# Designing a minibinder for a protein tyrosine phosphatase

The target is a protein tyrosine phosphatase from Eubacteriales.

Target sequence: MMRVVFVCTGNTCRSPMAEAIFRFYAKENGVKADVSSYGLFINPDECETRGQALIAVRKLNIPIRKKKSKVITEDVVKNADYVVTMTKKQKDALPYDNVFTFSELVGGGDIPDPYGLDQNAYDVTAFRLKLASQNLLNIISEKR

Starting binder sequence: SEEVREALEREMVDLLMHDAGDPNAEPGTPEYEEALERVRKSIASPSNAYLLQRITREIAAAQ

Backbone model:
């Protein structure tokens, strides 16, 4: 079973969305994967999946549940096959050989944080994560 | 130490500014100061102790 871990800074927007979206497409394509998400550091004032992120993913007809934000640990990184960050700066904070940006794996550049913006920004981000996740799944499935 | 703490704050603010698409935001601007406030709260939170310990060790080792 392949273990894929998504990371953003706070684990409230991008990485929970990526987790739900990638898990959905892995199931749709019969790929067995253990999918999770974490943050580099948790904002104590906002420590769960944002409602706007839930809405954006559900608009794509993909199930997602609100979850409490979790901080990435060395054990999680070392046990993962792929640790996928949203930006280069986030990758630089995790100096391990199995850490990649989404862009390194599938192109498209850094994925900015929709936090503090309107619902449309979340919807656009979710759509970017949908395309990136579909491509990532193809790449990971081909590297057998 | 104060030097290590300042380096840690700078790294974490850089992460937040990069996230916001504003990697060149300067100290004193509202967006930078908001990010700095979040960073200081996060450093004080026990939820973040594991990552902060790792970064602190890396900064100390670079000296």
């Amino acid at each position: 079973m392949m273990r894929v871990v998504f990371v953003c800074t706070g684990n409230t927007c991008r990485s929970p969305m990526a987790e739900a979206i990638f898990r959905f497409y892995a199931k749709e394509n019969g790929v067995k994967a253990d999918v999770s998400s974490y943050g580099l550091f948790i904002n104590p004032d906002e420590c769960e999946t944002r409602g706007q992120a839930l809405i954006a993913v559900r608009k794509l007809n993909i199930p997602i549940r609100k979850k409490k934000s979790k901080v990435i640990t060395e054990d999680v990184v070392k046990n993962a096959d792929y640790v996928v960050t949203m930006t280069k700066k986030q990758k630089d904070a995790l100096p391990y050989d199995n850490v990649f940006t989404f862009s390194e794996l599938v192109g498209g550049g850094d994925i900015p944080d929709p936090y503090g913006l309107d619902q449309n920004a979340y919807d656009v981000t979710a759509f970017r994560l949908k395309l990136a996740s579909q491509n990532l799944l193809n790449i990971i499935s081909e590297k057998r | 130490s104060e030097e290590v703490r300042e380096a840690l704050e700078r790294e974490m603010v850089d992460l937040l500014m990069h996230d916001a698409g504003d990697p060149n935001a300067e100290p004193g601007t509202p967006e930078y100061e908001e990010a700095l406030e979040r960073v200081r709260k996060s450093i004080a939170s026990p939820s973040n102790a594991y990552l902060l310990q790792r970064i602190t060790r890396e900064i100390a080792a670079a000296q």

All structures here are computed, and each effect is judged from a prediction of the interface, with no lab measurement.

## The surface around target F41

What happens with L16F, which puts an aromatic ring in place of a leucine on the binder's first helix that rests against target F41?

Prediction: The modelled interaction gets weaker, and the binder can no longer be placed reliably on the target. Neighboring aromatic rings often pair well, but this space may suit a leucine better than a larger, stiffer phenylalanine. The starting sequence remains the working design, the best so far and the basis for the next comparison.

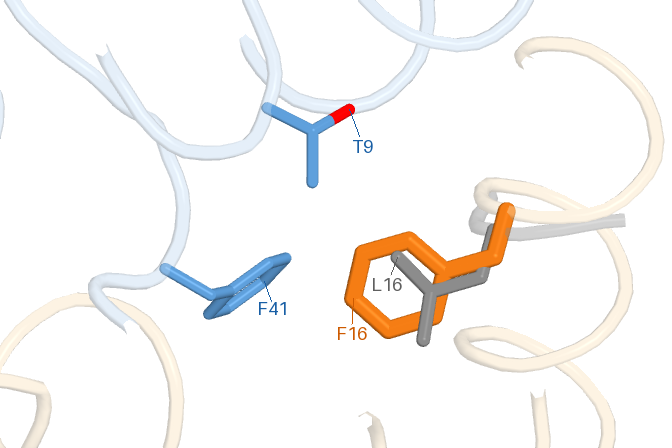
L16F beside target T9 and F41, with the old side chain in gray, the new one in orange and target residues in blue. Only one of the repeated predictions is pictured each time, with dashes for its possible hydrogen bonds; the discussion ignores those that don't recur across predictions.

Binder L15, on the same helix, lies against target L40, F41, K89 and Q90. How does the design fare with a negative charge there, through L15E?

Prediction: This is expected to be a much weaker binder, with no dependable bound arrangement. Glutamate could in principle pair with target K89, but burying a charge beside L40 and F41 probably costs more than that would return.

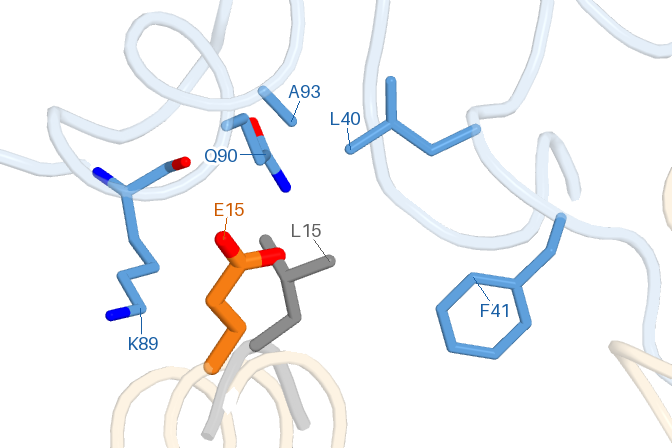
L15E overlaid on the earlier pose, with target L40, F41, K89 and Q90.

And L15I, which offers those same target residues a hydrophobic side chain of equal size, branched closer to the backbone?

Prediction: The modelled interaction gets much stronger, and L15I enters the working design. Binder I15 keeps target L40 and K89 and reaches T9, while its contacts with F41 and Q90 drop away in this model. Binder S42 also leaves target F41. Since the chemistry hardly changes, a better fit of shape is the likely reason.

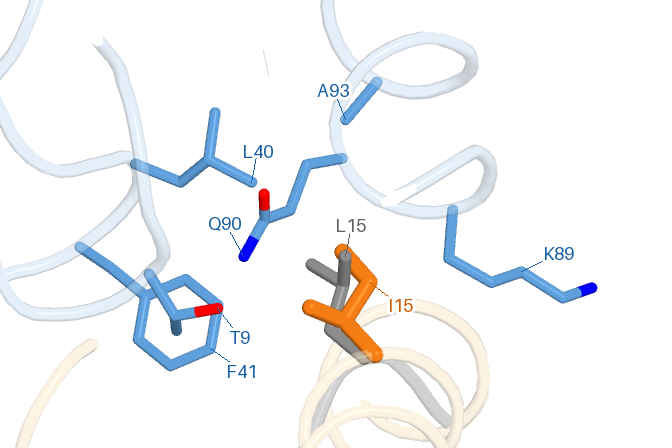
L15I among target T9, L40, F41, K89 and Q90.

## Polar contacts at target I42 and R14

On the binder's third helix, N48 touches target F41 and I42 and hydrogen-bonds to the I42 backbone. What does N48F do?

Prediction: A much weaker binder is expected, and its position on the target becomes uncertain. Phenylalanine cannot supply the side-chain hydrogen bond, and its bulk may crowd the target loop, even though the neighbors are hydrophobic.

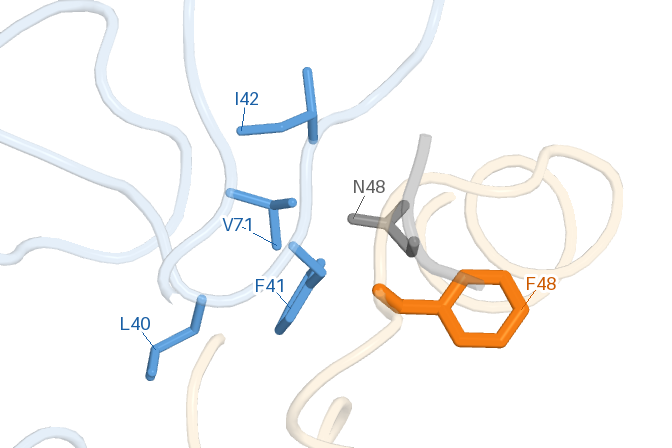
N48F with target L40, F41, I42 and V71.

Binder D19, on the first helix, forms a salt bridge with target R14 and hydrogen bonds with T9 and Q90. It also lies against target D113, bonding backbone to backbone despite their like charges. What follows from D19Q, a longer, neutral side chain?

Prediction: The modelled interaction gets much weaker, and no clear binding mode emerges. Any relief of repulsion from target D113 seems to be outweighed by the lost charge pairing with R14, the added length, or both.

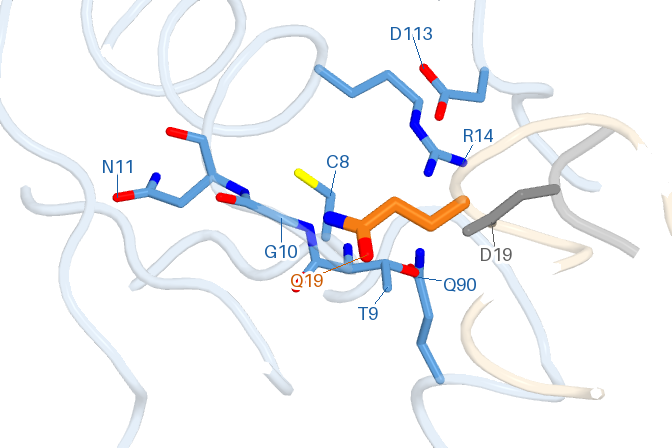
D19Q overlaid on the earlier pose, near target T9, R14, Q90 and D113.

What about D19N, which faces target T9, R14 and Q90 with nearly the shape of aspartate but no charge?

Prediction: This too is expected to be a much weaker binder, again without a trustworthy placement. Asparagine has the same reach and can still form hydrogen bonds, so the result suggests that the negative charge itself matters.

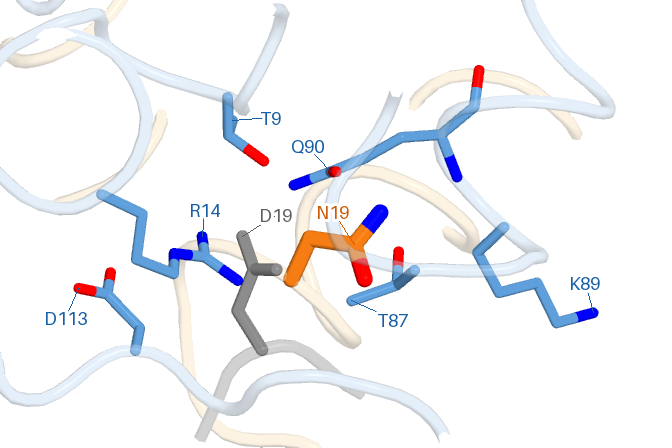
D19N overlaid on the earlier pose, near target T9, R14, Q90 and D113.

## The binder's loop and third helix

Binder P46 sits in the loop before the third helix and has no consistent contact with the target. How does P46G, trading rigid proline for flexible glycine, affect the design?

Prediction: The modelled interaction gets stronger, so the working design now carries L15I/P46G. G46 makes no consistent contact either, but neighboring binder S47 gains a backbone-to-backbone hydrogen bond with target I42. Glycine may free the loop to settle where that bond can form.

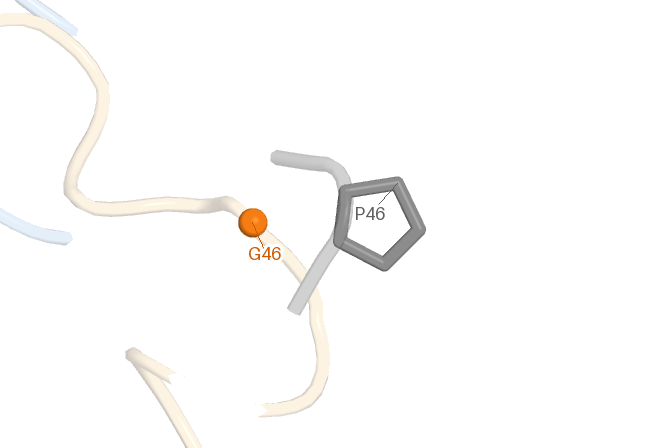
P46G, with no target residue close enough to be drawn.

In the working design, Y50 on the third helix nestles against target I72, L94 and Y96 and hydrogen-bonds to the backbone of A93. What comes of enlarging its ring with Y50W?

Prediction: The design is expected to be a weaker binder. W50 keeps the hydrophobic neighbors and adds target T73 and E74, and binder S47 gains a further hydrogen bond to the target I42 backbone, but the bond to A93 is gone. That loss or an awkward fit of the larger ring may outweigh the added contacts.

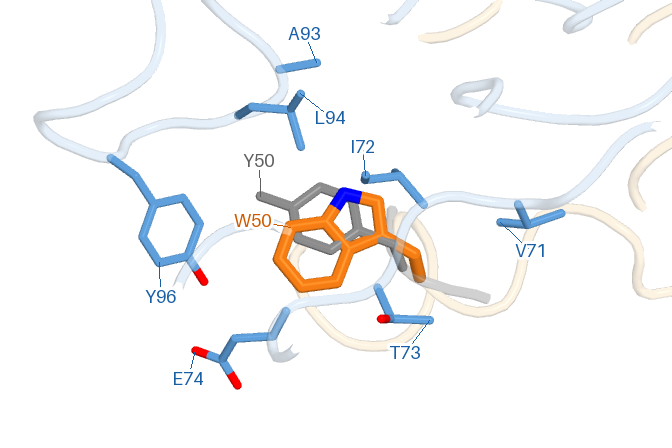
Y50W with target I72, T73, E74, A93, L94 and Y96.

## Along the target loop from F41 to D45

Binder L16 still leans on target F41. What is the effect of making it acidic with L16E?

Prediction: The modelled interaction gets much weaker, leaving no convincing bound structure. A carboxylate probably loses water here without gaining a polar partner. Taken with L16F, this suggests that the position needs both nonpolar character and a suitable shape.

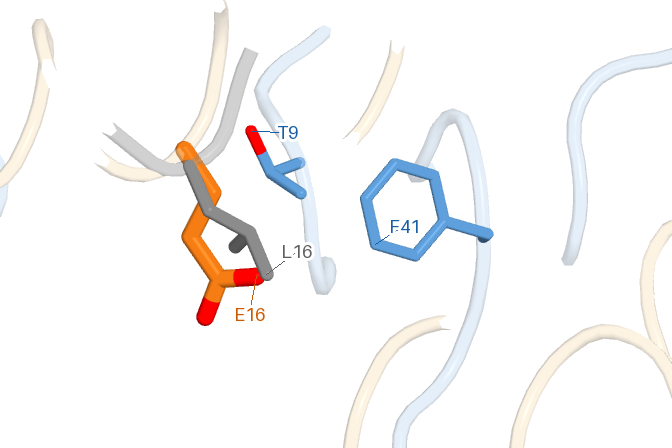
L16E overlaid on the earlier pose, beside target T9 and F41.

On the binder's second helix, K41 lies along target P44 and forms a salt bridge with D45. How does K41R, with a different positive group, compare?

Prediction: The modelled interaction is essentially unchanged, and the working design keeps lysine. Arginine reproduces both the contact with target P44 and the salt bridge to D45, so either long, positive side chain appears to serve.

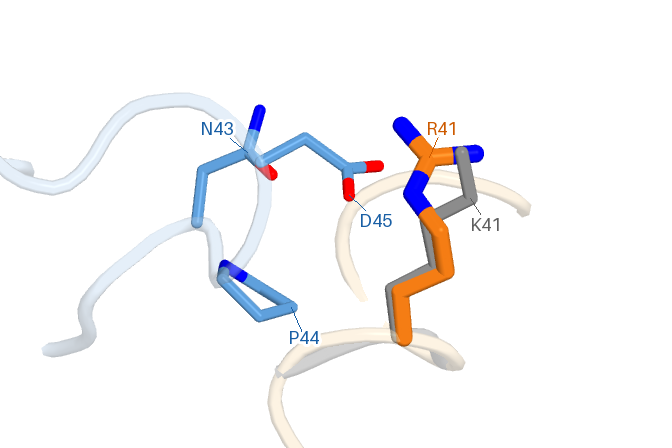
K41R next to target N43, P44 and D45.

## The hydrophobic patches at target L94 and F41

Binder Y50 sets its ring against target I72, L94 and Y96 while bonding to the A93 backbone. What happens when Y50F removes only the hydroxyl?

Prediction: The design is expected to bind about as well, and tyrosine stays. F50 loses the hydrogen bond, keeps the hydrophobic contacts and adds target T73 and E74. Elsewhere, binder D14 gains a salt bridge with target K89, and binder S47 a further hydrogen bond to the target I42 backbone. The hydroxyl looks dispensable, though these gains may compensate for it. This makes ring size the likelier trouble with Y50W.

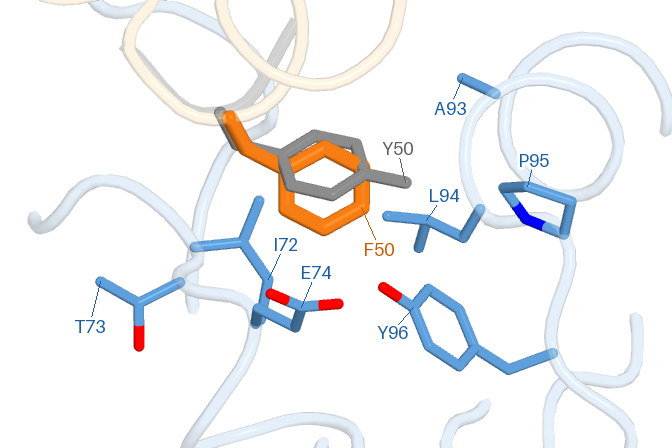
Y50F with target I72, T73, E74, A93, L94 and Y96.

Binder M12, on the first helix, presses against target F41. How does the interface respond to a ring there, with M12F?

Prediction: The modelled interaction gets much weaker. F12 touches target L40 instead of F41, binder I15 loses both of them (it reaches F41 again in the working design), and binder D19 loses its bond to target Q90. New contacts form from binder V39 to target F41 and from binder N48 and Y50 to target L40. The rigid ring seems to disturb how the first helix sits.

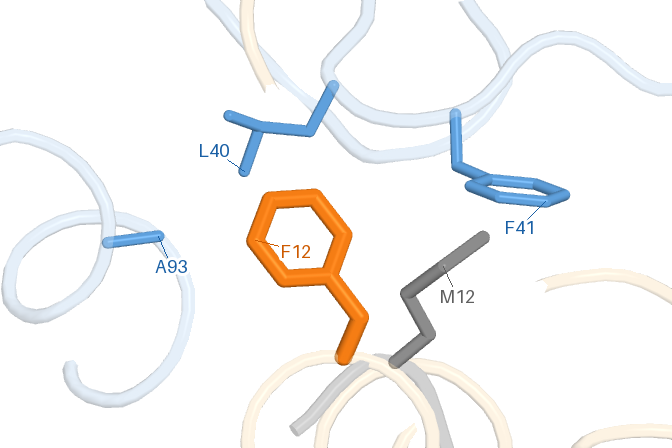
M12F beside target L40, F41 and A93.

## The first helix against target R14 and F41

Binder D19 reaches target T9, R14 and Q90 and sits close to D113. What does the small, neutral hydroxyl of D19S do in its place?

Prediction: A much weaker binder is expected, with no reliable docked position. Serine lacks the charge to pair with target R14 and is probably too short to span the hydrogen-bond partners of aspartate.

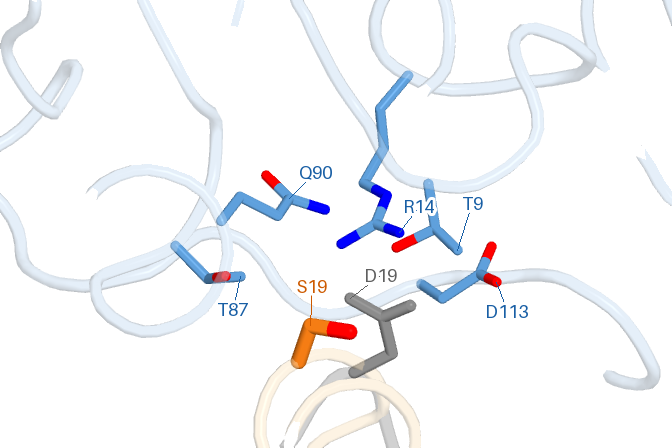
D19S overlaid on the earlier pose, near target T9, R14, Q90 and D113.

What if M12V replaces the binder methionine that meets target F41 with a short, branched hydrophobic residue?

Prediction: The modelled interaction again gets much weaker. V12 still touches target F41, but binder I15 loses target L40 and F41, and binder S42 loses its hydrogen bond to the target I42 backbone. Both substitutions at position 12 unsettle I15, which suggests that the long, flexible methionine supports the packing around it.

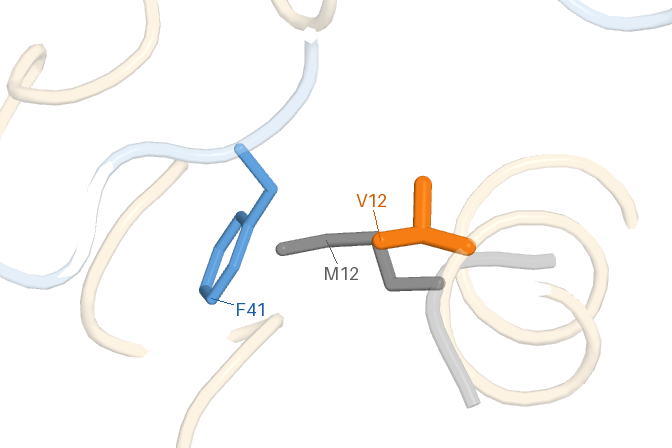
M12V beside target F41.

## Charged side chains facing target A93 and R14

Binder R54, on the third helix, hydrogen-bonds to the backbone of target A93 and lies against A93 and P95. How does R54M, long but uncharged, fare?

Prediction: This is expected to be a much weaker binder, and the complex cannot be modelled with confidence. Methionine can imitate the nonpolar stem of arginine but cannot donate its hydrogen bond, so the charged, polar tip is probably what is missed.

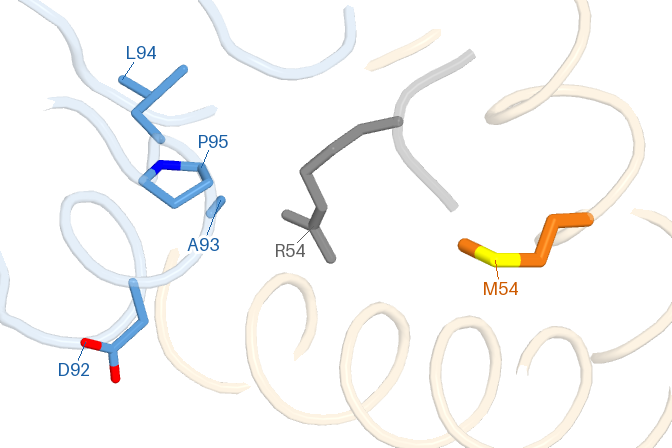
R54M overlaid on the earlier pose, with target D92, A93, L94 and P95.

D19E keeps the binder's negative charge opposite target R14, T9 and Q90 while lengthening the side chain by one carbon. What is the result?

Prediction: The modelled interaction gets much weaker. E19 retains the salt bridge and the hydrogen bonds to target T9 and Q90, but the backbone bond to D113 disappears and the binder shifts. Binder I15 comes off target L40 and F41, and binder K41 off target P44, while binder Y50 picks up target T73. Accommodating the longer acid apparently pulls other parts of the interface out of place.

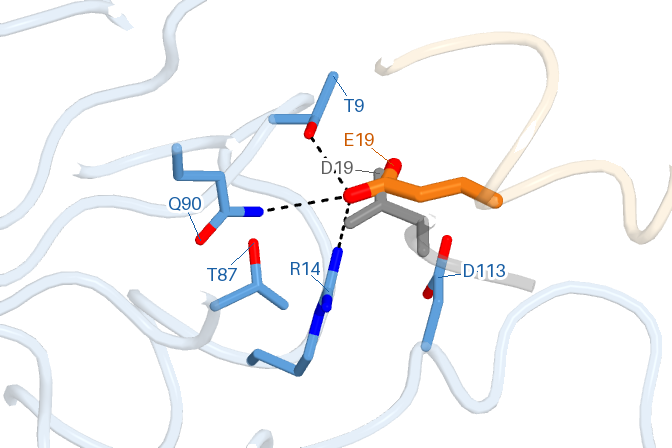
D19E with target T9, R14, T87, Q90 and D113.

## Around target L40, K89 and A93

In the working design, binder I15 fits against target T9, L40, F41 and K89. What does the polar but neutral I15Q do in this mixed setting?

Prediction: The design is expected to be a much weaker binder, with no well-defined placement. Like glutamate earlier, glutamine probably brings a polar group into a spot that favors a compact hydrocarbon, so charge is unlikely to be the only problem at this position.

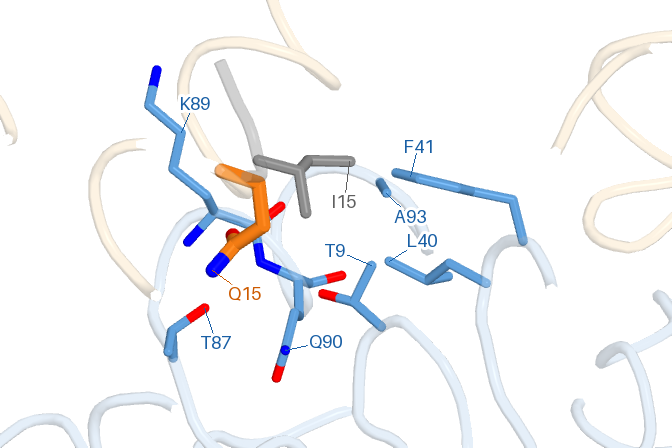
I15Q overlaid on the earlier pose, among target T9, L40, F41 and K89.

Binder E11, on the first helix, only grazes target A93. What happens when E11Q removes its charge?

Prediction: The modelled interaction gets much weaker. Q11 brushes target A93 just as lightly, and the contacts do not explain the result.

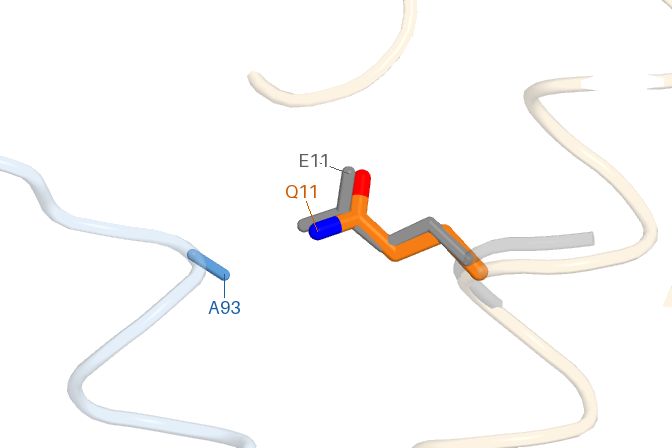
E11Q near target A93.

What does Y50D do, placing a small acid where the binder's tyrosine covers target I72, L94 and Y96 and bonds to the A93 backbone?

Prediction: A much weaker binder is expected, and its bound position is left in doubt. Aspartate probably leaves the hydrophobic patch uncovered and brings a like charge near target E74.

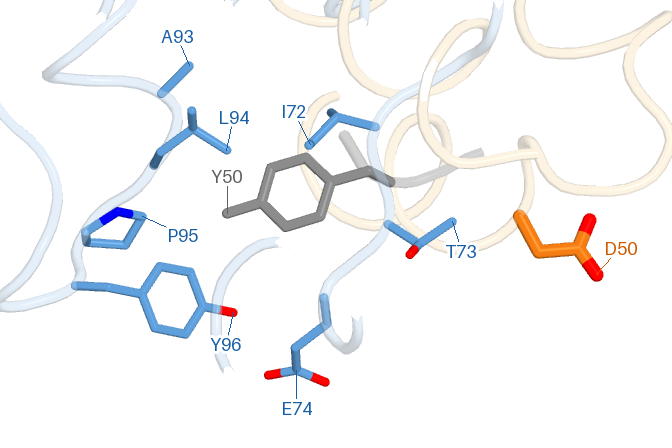
Y50D overlaid on the earlier pose, with target I72, E74, A93, L94 and Y96.

## The whole interface

The best design overall carries L15I/P46G. It is expected to be a much stronger binder than the starting sequence, and its interface is predicted with confidence.

Final binder sequence: SEEVREALEREMVDILMHDAGDPNAEPGTPEYEEALERVRKSIASGSNAYLLQRITREIAAAQ

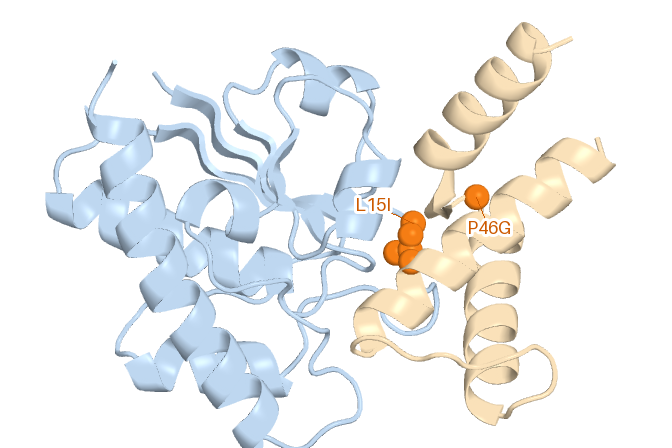
The final complex, with the target in pale blue, the binder in pale orange and the side chains that differ from the start as orange spheres.

On the binder's first helix, the predictions favor closely fitted hydrophobic side chains around target L40 and F41: methionine at 12, isoleucine at 15 and leucine at 16. They also favor aspartate at 19, facing target R14, T9 and Q90, where both charge and length appear to matter.

Further along the binder, lysine and arginine at 41 do about equally well opposite target D45, and glycine is preferred to proline at 46, probably because it helps binder S47 meet the target I42 backbone. On the third helix, the predictions favor tyrosine or phenylalanine at 50, against target I72, L94 and Y96, and arginine at 54, against target A93 and P95.

In the binder, they argue against phenylalanine at 12, 16 or 48, valine at 12, polar side chains at 15, acids at 16 or 50, tryptophan at 50, methionine at 54, and a neutral or longer residue at 19. They also favor keeping glutamate over glutamine at 11, however little it touches the target.